# An antibody Fv against PurS, mutation by mutation

Our target is PurS from Synechococcales, a subunit of the purine biosynthesis enzyme phosphoribosylformylglycinamidine synthase. The site is mainly one helix and the loop that follows it.

Here is the target: MPRYQARVLVHLRPSVLDPAGEATRSAASRLGVQGIERLRIGKAVELELEASDEADARQQVELLSDRLLANPVIENWTLELKLS

And here is our starting Fv: VH: QVQLVESGGGVVRPGRSLRLSCAASGFTFSIFYMNWVRQAPGKGLEWVAYITSDGSRKYYRDSVKGRFTISRDDSKNTLYLQMNSLRTEDTAVYYCARSGYQNPDFANSPDNQGVWGLGTTVTVSS VL: DIVMTQSPLSLSVTPGEPASISCRSSQSLRKISVVTLLDWYLQKPGHSPQLLIYLISDRASGVPDRFSGSGSGTEYTLKISRVEAEDVGVYYCMQTTPKSVTFGQGTKLEIK

Folding the sequences together gives this model.
């Protein structure tokens, strides 16, 4: 079976407060980086899987992202998928 | 209070159609995968279909593929099952069921408990 | 395409005694998904099913710790360390893949 590499970026929805992001933005300002209007912090999840084809790999990772990797109440995710 | 209420069941002849509805309340319907699961009299549970939260993907058991269509209307908090070309073996109680999530931050939330309706009965007979 | 086979299909247990229910998949669930979505449900008489265990071994909210799940590959087990009268009903394993969800046939638990 072909192998795929997947990267899932999990991030808070825009409407959800991100205290870590704001703390980081504030710290950047104290270091002299003052033009940052918005800073958001998320998670990158990297995984490898065997699947019959790209559509199959995508479906598996999408299910995983929706059900396991993201908190559905406050987070969104995006997927980058490539053949190994 | 989280609630799922199915409707639209009835007694029909083979070859006819029915449309089941499931009214959802007490939770954010738009973020959950939704399922139809059926149980024939005296038999076990049998998954029928599920639909993803954004409605972009729909999956069916093989025996209903091409005859049944799952859909959702998030503006009405309602899940649907259009059942065409009904057969006697489709006779069952049909449950609307909300999928749970396995994410560690959400899995133990009271909002993540599996929620099932009480079901609506479909009888297909001559 | 995945068949889940439960055994036994019926179980009669004296209160306070342990019970064990197995569920076998027709192919390894790990090769189908990067995470094994294997759950256990209880349907009490006259009620809708309720979730007991998810992700093979994690108890759902409010489920007593006398329930435990284990397994890998093709073999999965639900154990009840001390059966109580409220545990009567039909137990189902369920697997989820992107293309399908499959229940086992069910195991009816009765009190002797």
């Amino acid at each position: 079976m072909p192998r795929y590499q997947a990267r899932v970026l999990v991030h808070l929805r825009p409407s959800v407060l991100d205290p870590a992001g704001e703390a980081t933005r504030s710290a950047a300002s104290r270091l002299g980086v003052q033009g940052i209007e918005r800073l958001r912090i998320g998670k990158a999840v990297e995984l490898e899987l065997e699947a019959s084809d790209e559509a199959d790999a995508r479906q598996q990772v999408e299910l995983l992202s929706d059900r396991l990797l993201a908190n559905p109440v406050i987070e969104n995710w995006t997927l980058e998928l490539k053949l190994s | 209070q989280v609630q799922l209420v199915e409707s639209g069941g009835g007694v029909v002849r083979p070859g006819r159609s029915l449309r089941l509805s499931c009214a959802a309340s007490g939770f954010t319907f738009s973020i959950f995968y939704m399922n139809w699961v059926r149980q024939a009299p005296g038999k076990g549970l049998e998954w029928v279909a599920y639909i993803t939260s954004d409605g972009s993907r729909k999956y069916y058991r093989d025996s209903v593929k091409g005859r049944f269509t799952i859909s959702r209307d998030d503006s009405k908090n309602t899940l649907y099952l259009q059942m065409n070309s009904l057969r006697t073996e489709d006779t069952a109680v049909y449950y609307c069921a909300r999928s749970g999530y396995q994410n560690p931050d959400f899995a133990n939330s009271p909002d993540n408990q599996g929620v099932w309706g009480l079901g609506t009965t479909v009888t297909v007979s001559s | 395409d995945i068949v889940m086979t439960q055994s036994p299909l019926s179980l009669s247990v004296t209160p306070g005694e342990p019970a064990s229910i197995s569920c076998r998949s027709s192919q390894s669930l790990r090769k189908i998904s990067v995470v094994t979505l294997l759950d256990w449900y209880l349907q009490k008489p006259g009620h809708s099913p309720q979730l007991l265990i998810y992700l093979i071994s994690d108890r759902a909210s409010g489920v007593p710790d006398r329930f435990s799940g284990s397994g890998s590959g093709t073999e999965y087990t639900l154990k009840i360390s001390r059966v109580e009268a409220e545990d009567v009903g039909v137990y189902y394993c369920m697997q989820t893949t992107p293309k399908s969800v499959t229940f086992g046939q069910g195991t009816k638990l009765e009190i002797k």

The structures and binding effects are all predictions, not measurements, and may be mistaken. Numbering runs sequentially along each chain. Antibody residues are marked VH or VL, and the others belong to PurS.

At the start, VL lies against Gln60, Leu63 and Leu64 of the helix. VH meets the charged Glu62, Asp66 and Arg67, and its CDR-H3 follows the target's loop out to Val73. We compare each design with the best so far, which we call the reference.

## VL leucine 37 to phenylalanine

This mutation in CDR-L1 gives us a better predicted binder. The leucine rests against Leu63, while the phenylalanine reaches both Leu63 and Arg67. Those residues are a helical turn apart, and the broader ring probably covers the surface between them more fully. This design becomes the reference.

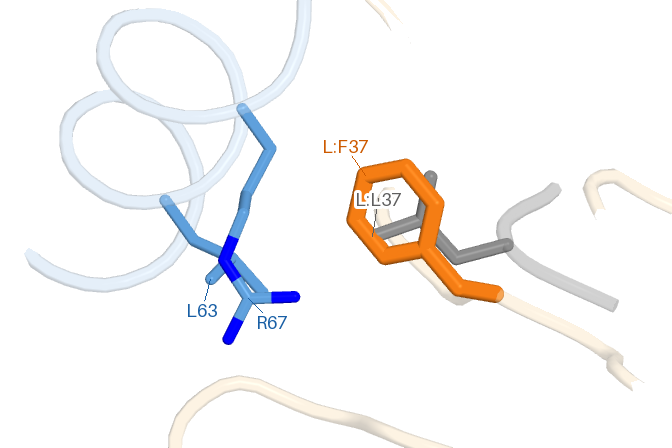
VL leucine 37 to phenylalanine, with the old side chain gray, the new one orange, and the target's Leu63 and Arg67 blue. In every panel, a dashed line is a polar contact in that particular model; a bond that most other predictions lack is treated as absent in the text.

## VH glutamine 102 to serine, VL threonine 96 to isoleucine

The pair is predicted to be tolerated, without a gain. VH Ser102 keeps the hydrogen bond to Arg67, as we might expect of a bond between backbones. In CDR-L3, VL Ile96 touches Leu63 and Arg67, where the threonine has no lasting contact. So extra contacts need not improve a design, and we keep the reference.

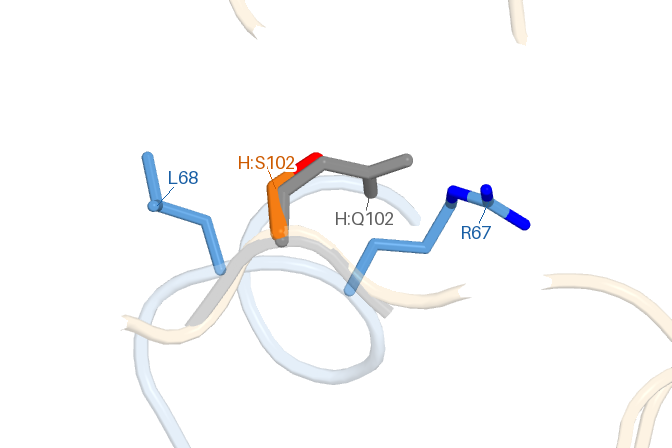
VH glutamine 102 to serine, beside Arg67 and Leu68.

## VH glutamine 102 to valine, VH phenylalanine 106 to aspartate, VL valine 34 to alanine

These mutations make a poorer predicted binder, and we leave them behind. The complex cannot be modelled reliably, so we have only the old contacts. VH Gln102 and VL Val34 bond through their backbones to Arg67 and Gln60, respectively, while VH Phe106 covers Pro72 and Val73. A charge against that nonpolar patch may be costly, but we cannot single it out.

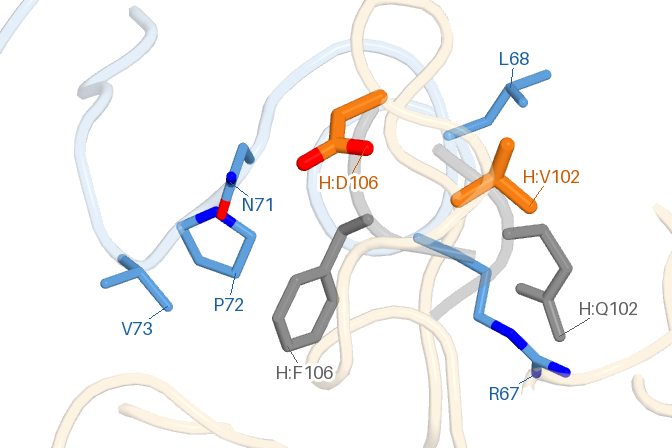
VH glutamine 102 to valine and VH phenylalanine 106 to aspartate, with Arg67, Leu68, Asn71, Pro72 and Val73.

## VH arginine 57, tyrosine 101 and aspartate 105, each to glutamine

Predicted binding stays about level. In CDR-H2, VH Gln57 gives up the salt bridge to Glu62. VH Gln101 keeps Pro72 but lets go of Asp66 and Arg67, and VH Gln105 loses a faint contact with Asn71. Other CDR-H3 residues gain packing on Arg67, Ago70 and Asn71, which may compensate. The reference stands.

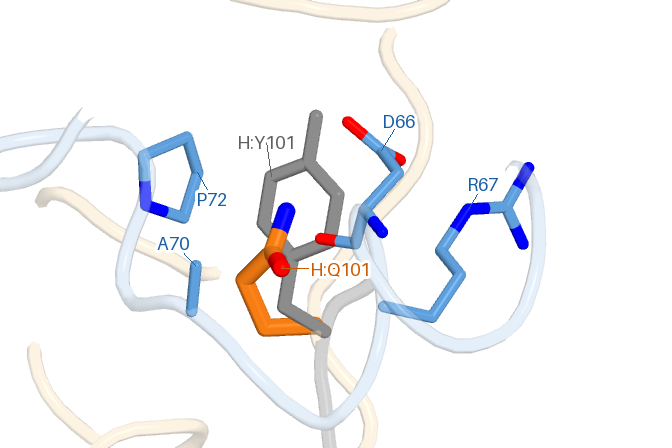
VH tyrosine 101 to glutamine, near Asp66, Arg67, Ala70 and Pro72.

## VH glycine 100 to tryptophan, VH asparagine 103 to leucine, VL serine 33 to asparagine

This combination is predicted to be damaging, and it yields no dependable structure. In the reference, which we retain, VH Gly100 grazes Arg67, VL Ser33 hydrogen-bonds to Gln60, and VH Asn103 bonds to the backbone of Arg67, Leu68 and Ala70. A leucine side chain cannot make hydrogen bonds, and tryptophan may be too large for the glycine's place. Either could contribute.

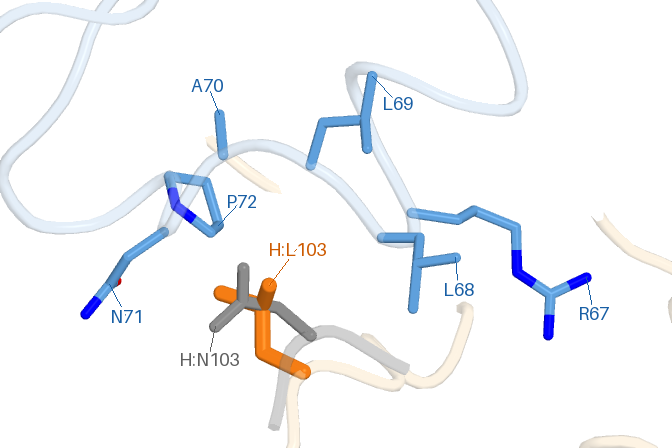
VH asparagine 103 to leucine, along the target from Arg67 to Pro72.

## VH serine 99 to asparagine, VH glutamine 102 to tyrosine

Together, these CDR-H3 mutations are predicted to be advantageous. VH Asn99 trades the serine's hydrogen bond to Arg67 for packing. VH Tyr102 keeps the backbone bond to Arg67, adds a further hydrogen bond to it, and lies against Arg67 and Leu68. A ring with a polar tip plausibly suits an arginine beside a leucine, although the gain belongs to the pair. We carry both forward.

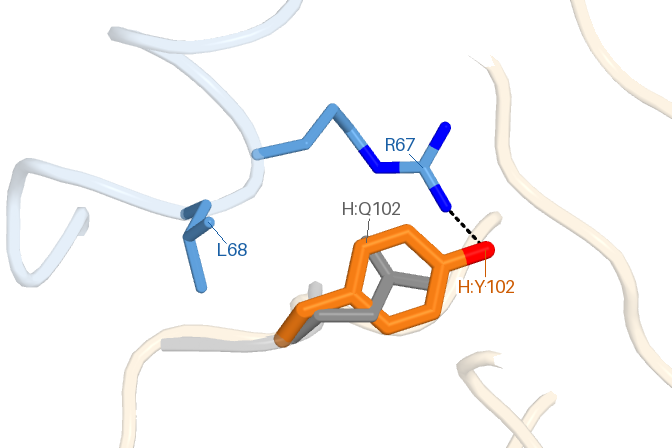
VH glutamine 102 to tyrosine, beside Arg67 and Leu68.

## VH tyrosine 33 to arginine, VH phenylalanine 106 to tyrosine, VL proline 98 to valine

Here we get a far poorer predicted binder, whose placement on PurS is uncertain. In the reference, VH Tyr33 of CDR-H1 hydrogen-bonds to Asp66 and leans on Arg67. VH Phe106 covers Pro72 and Val73, and VL Pro98 meets Gln59, Gln60 and Leu63. The new arginine might be repelled by Arg67, but this design cannot separate the causes. We keep none of the mutations.

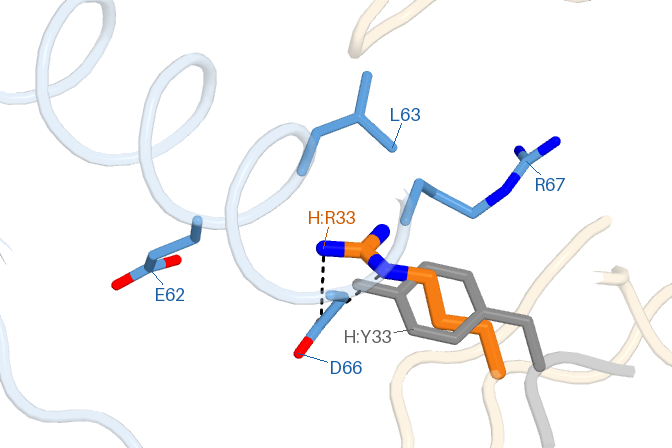
VH tyrosine 33 to arginine, with Glu62, Leu63, Asp66 and Arg67.

## VH asparagine 99 to serine, VH glycine 100 to proline, VH tyrosine 101 to asparagine

The result is a better predicted binder and our new reference. The restored VH Ser99 only brushes Arg67. VH Pro100 keeps the glycine's backbone bond to Arg67 and may stiffen the loop. VH Asn101 still sits against Arg67 and Pro72, but replaces the tyrosine's packing on Asp66 with a hydrogen bond to that residue's backbone. A firmer loop and the new bond could both help, though neither is tested alone.

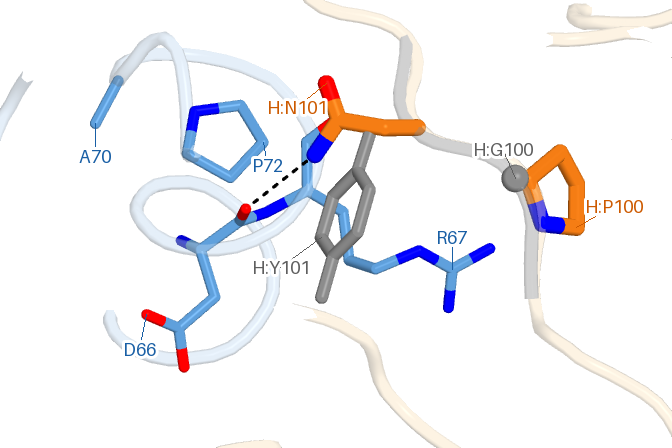
VH tyrosine 101 to asparagine and VH glycine 100 to proline, near Asp66, Arg67, Ala70 and Pro72.

## VH serine 99 to glutamate, VH proline 104 to valine

These two are predicted to be severely damaging, so we drop them. VH Glu99 does form a salt bridge with Arg67, and VH Val104 loses only a glancing contact with Leu68. But look at the neighbours: VH Pro100 loses its bond to Arg67, VH Tyr33 comes off Arg67, and VH Tyr102 comes off Leu68. The salt bridge seems to come at the expense of the arrangement around that arginine.

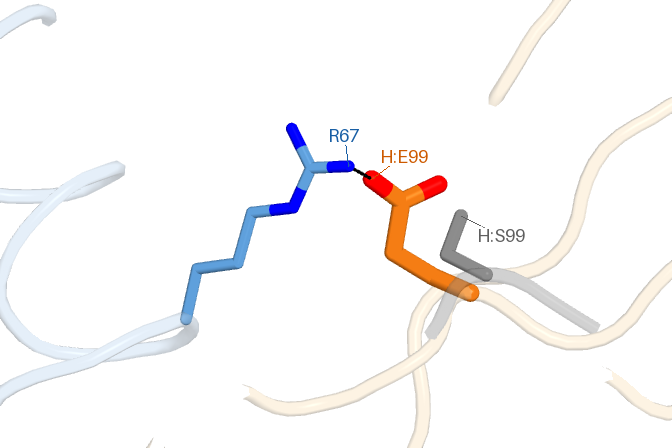
VH serine 99 to glutamate, beside Arg67.

## VH tyrosine 33 to leucine, VL phenylalanine 37 to valine

This design is a much poorer predicted binder. VH Leu33 still touches Arg67 but loses Leu63 and Asp66, including the tyrosine's hydrogen bond. VL Val37 falls short of both Leu63 and Arg67. A new bond from VH Ser53 to Asp66 apparently cannot make up for removing two rings from the helix face. The reference keeps both aromatics.

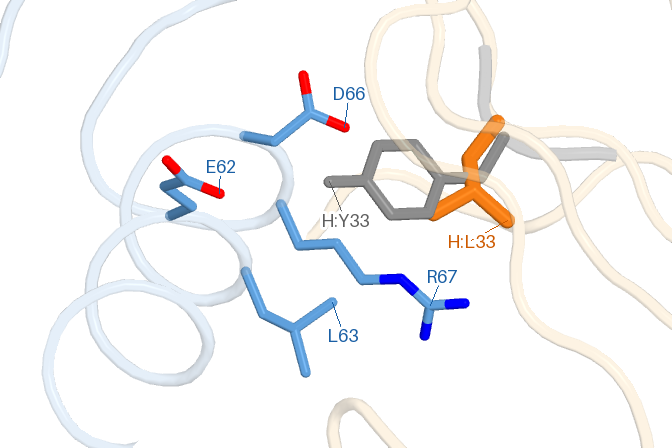
VH tyrosine 33 to leucine, with Glu62, Leu63, Asp66 and Arg67.

## VL proline 98 to valine

On its own, this mutation is predicted to be tolerated. Valine is similarly compact and meets the same Gln59, Gln60 and Leu63. That points to the VH mutations as the likelier trouble in the earlier design containing it, although the reference has since changed. The proline stays.

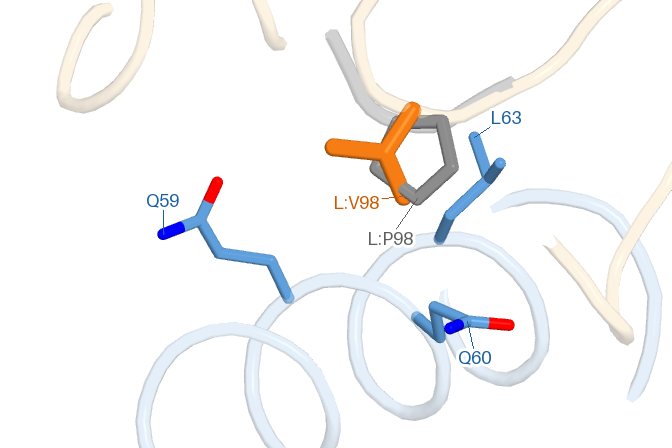
VL proline 98 to valine, against Gln59, Gln60 and Leu63.

## VH proline 104 to serine

Predicted binding hardly moves, and the reference holds. The proline only skims Leu68, and the serine makes no stable contact. This position looks peripheral, which suggests that VH Glu99 drives the earlier large loss, though valine here is never tested alone.

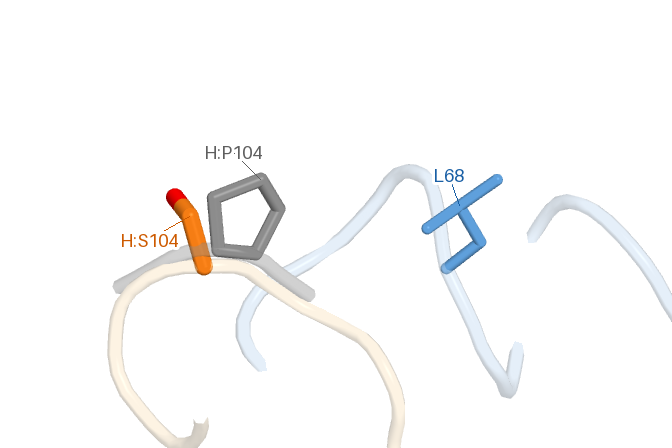
VH proline 104 to serine, near Leu68.

## VH tyrosine 102 to phenylalanine, VL proline 98 to leucine

The pair gives a poorer predicted binder, which we set aside. Without the hydroxyl, VH Phe102 keeps its backbone bond and packing with Arg67, but loses the additional hydrogen bond and the Leu68 contact. VL Leu98 retains the proline's partners, while VL Val34 loses its bond to Gln60. The missing hydroxyl, the bulkier leucine, or both may be responsible.

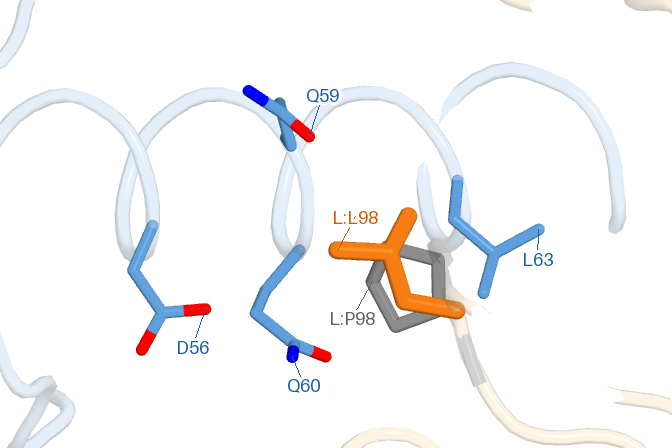
VL proline 98 to leucine, with Asp56, Gln59, Gln60 and Leu63.

## VL lysine 31 to asparagine

This CDR-L1 mutation is predicted to be neutral. The lysine scarcely reaches Met1, and the asparagine has no steady partner, so probably little is at stake here. VH Asn103 also loses its backbone bond to Arg67, at no evident cost. We stay with the reference.

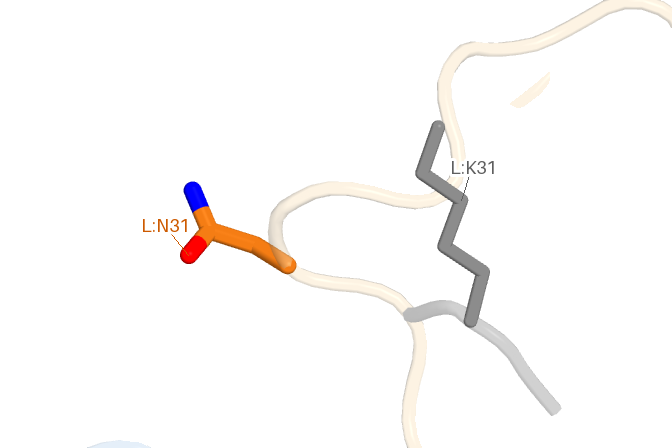
VL lysine 31 to asparagine, with the old binder laid onto the new pose and no target residue close enough to draw.

## VL valine 34 to threonine

Threonine is predicted to be tolerated, with no advantage, so we keep the valine. Both touch Leu49, on a strand of PurS, and bond through the backbone to Gln60. Their similar branched shapes probably explain the tie.

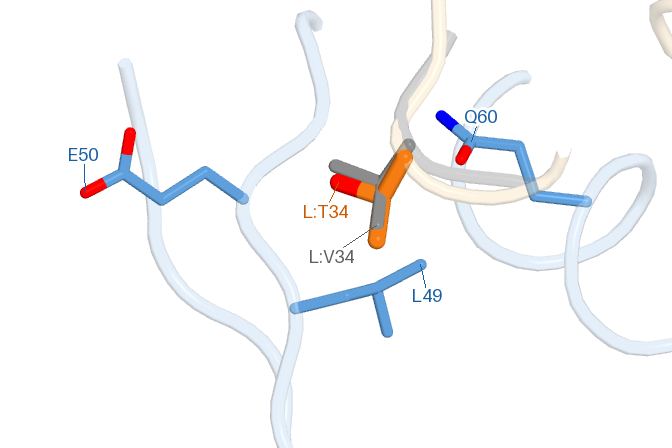
VL valine 34 to threonine, near Leu49, Glu50 and Gln60.

## What PurS asks of a binder

Our best design overall is this one: VH: QVQLVESGGGVVRPGRSLRLSCAASGFTFSIFYMNWVRQAPGKGLEWVAYITSDGSRKYYRDSVKGRFTISRDDSKNTLYLQMNSLRTEDTAVYYCARSPNYNPDFANSPDNQGVWGLGTTVTVSS VL: DIVMTQSPLSLSVTPGEPASISCRSSQSLRKISVVTFLDWYLQKPGHSPQLLIYLISDRASGVPDRFSGSGSGTEYTLKISRVEAEDVGVYYCMQTTPKSVTFGQGTKLEIK

It is a far better predicted binder than the start, with a confidently modelled interface. It carries VL leucine 37 to phenylalanine and, in VH, glycine 100 to proline, tyrosine 101 to asparagine and glutamine 102 to tyrosine.

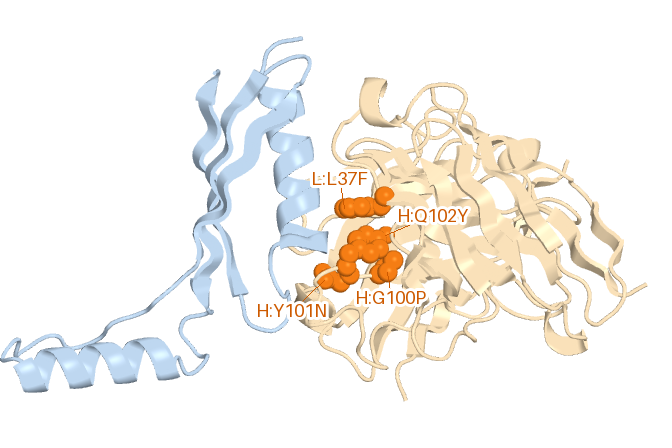
The whole final complex, with PurS pale blue, the Fv pale orange, and side chains that differ from the start as orange spheres.

The predictions favor surrounding Arg67 with aromatic rings and hydrogen bonds. That means phenylalanine at VL 37, spanning Leu63 and Arg67, and tyrosines at VH 33 and VH 102, bonding to Asp66 and Arg67 respectively. They also favor a CDR-H3 that grips the target's backbone, with proline at VH 100 and asparagines at VH 101 and VH 103. On the flanks, VH Phe106 covers Val73, and a compact proline or valine suits VL 98. Among the gains, only VL Phe37 is isolated, so we read the others as combinations.

There is some freedom at VH 104, VL 31 and VL 34. What the predictions discourage, again from combined mutations, is shrinking the central aromatics, crowding CDR-H3 or stripping its polar groups, and placing new charges beside Arg67 or the Pro72 and Val73 patch, even where a salt bridge can form.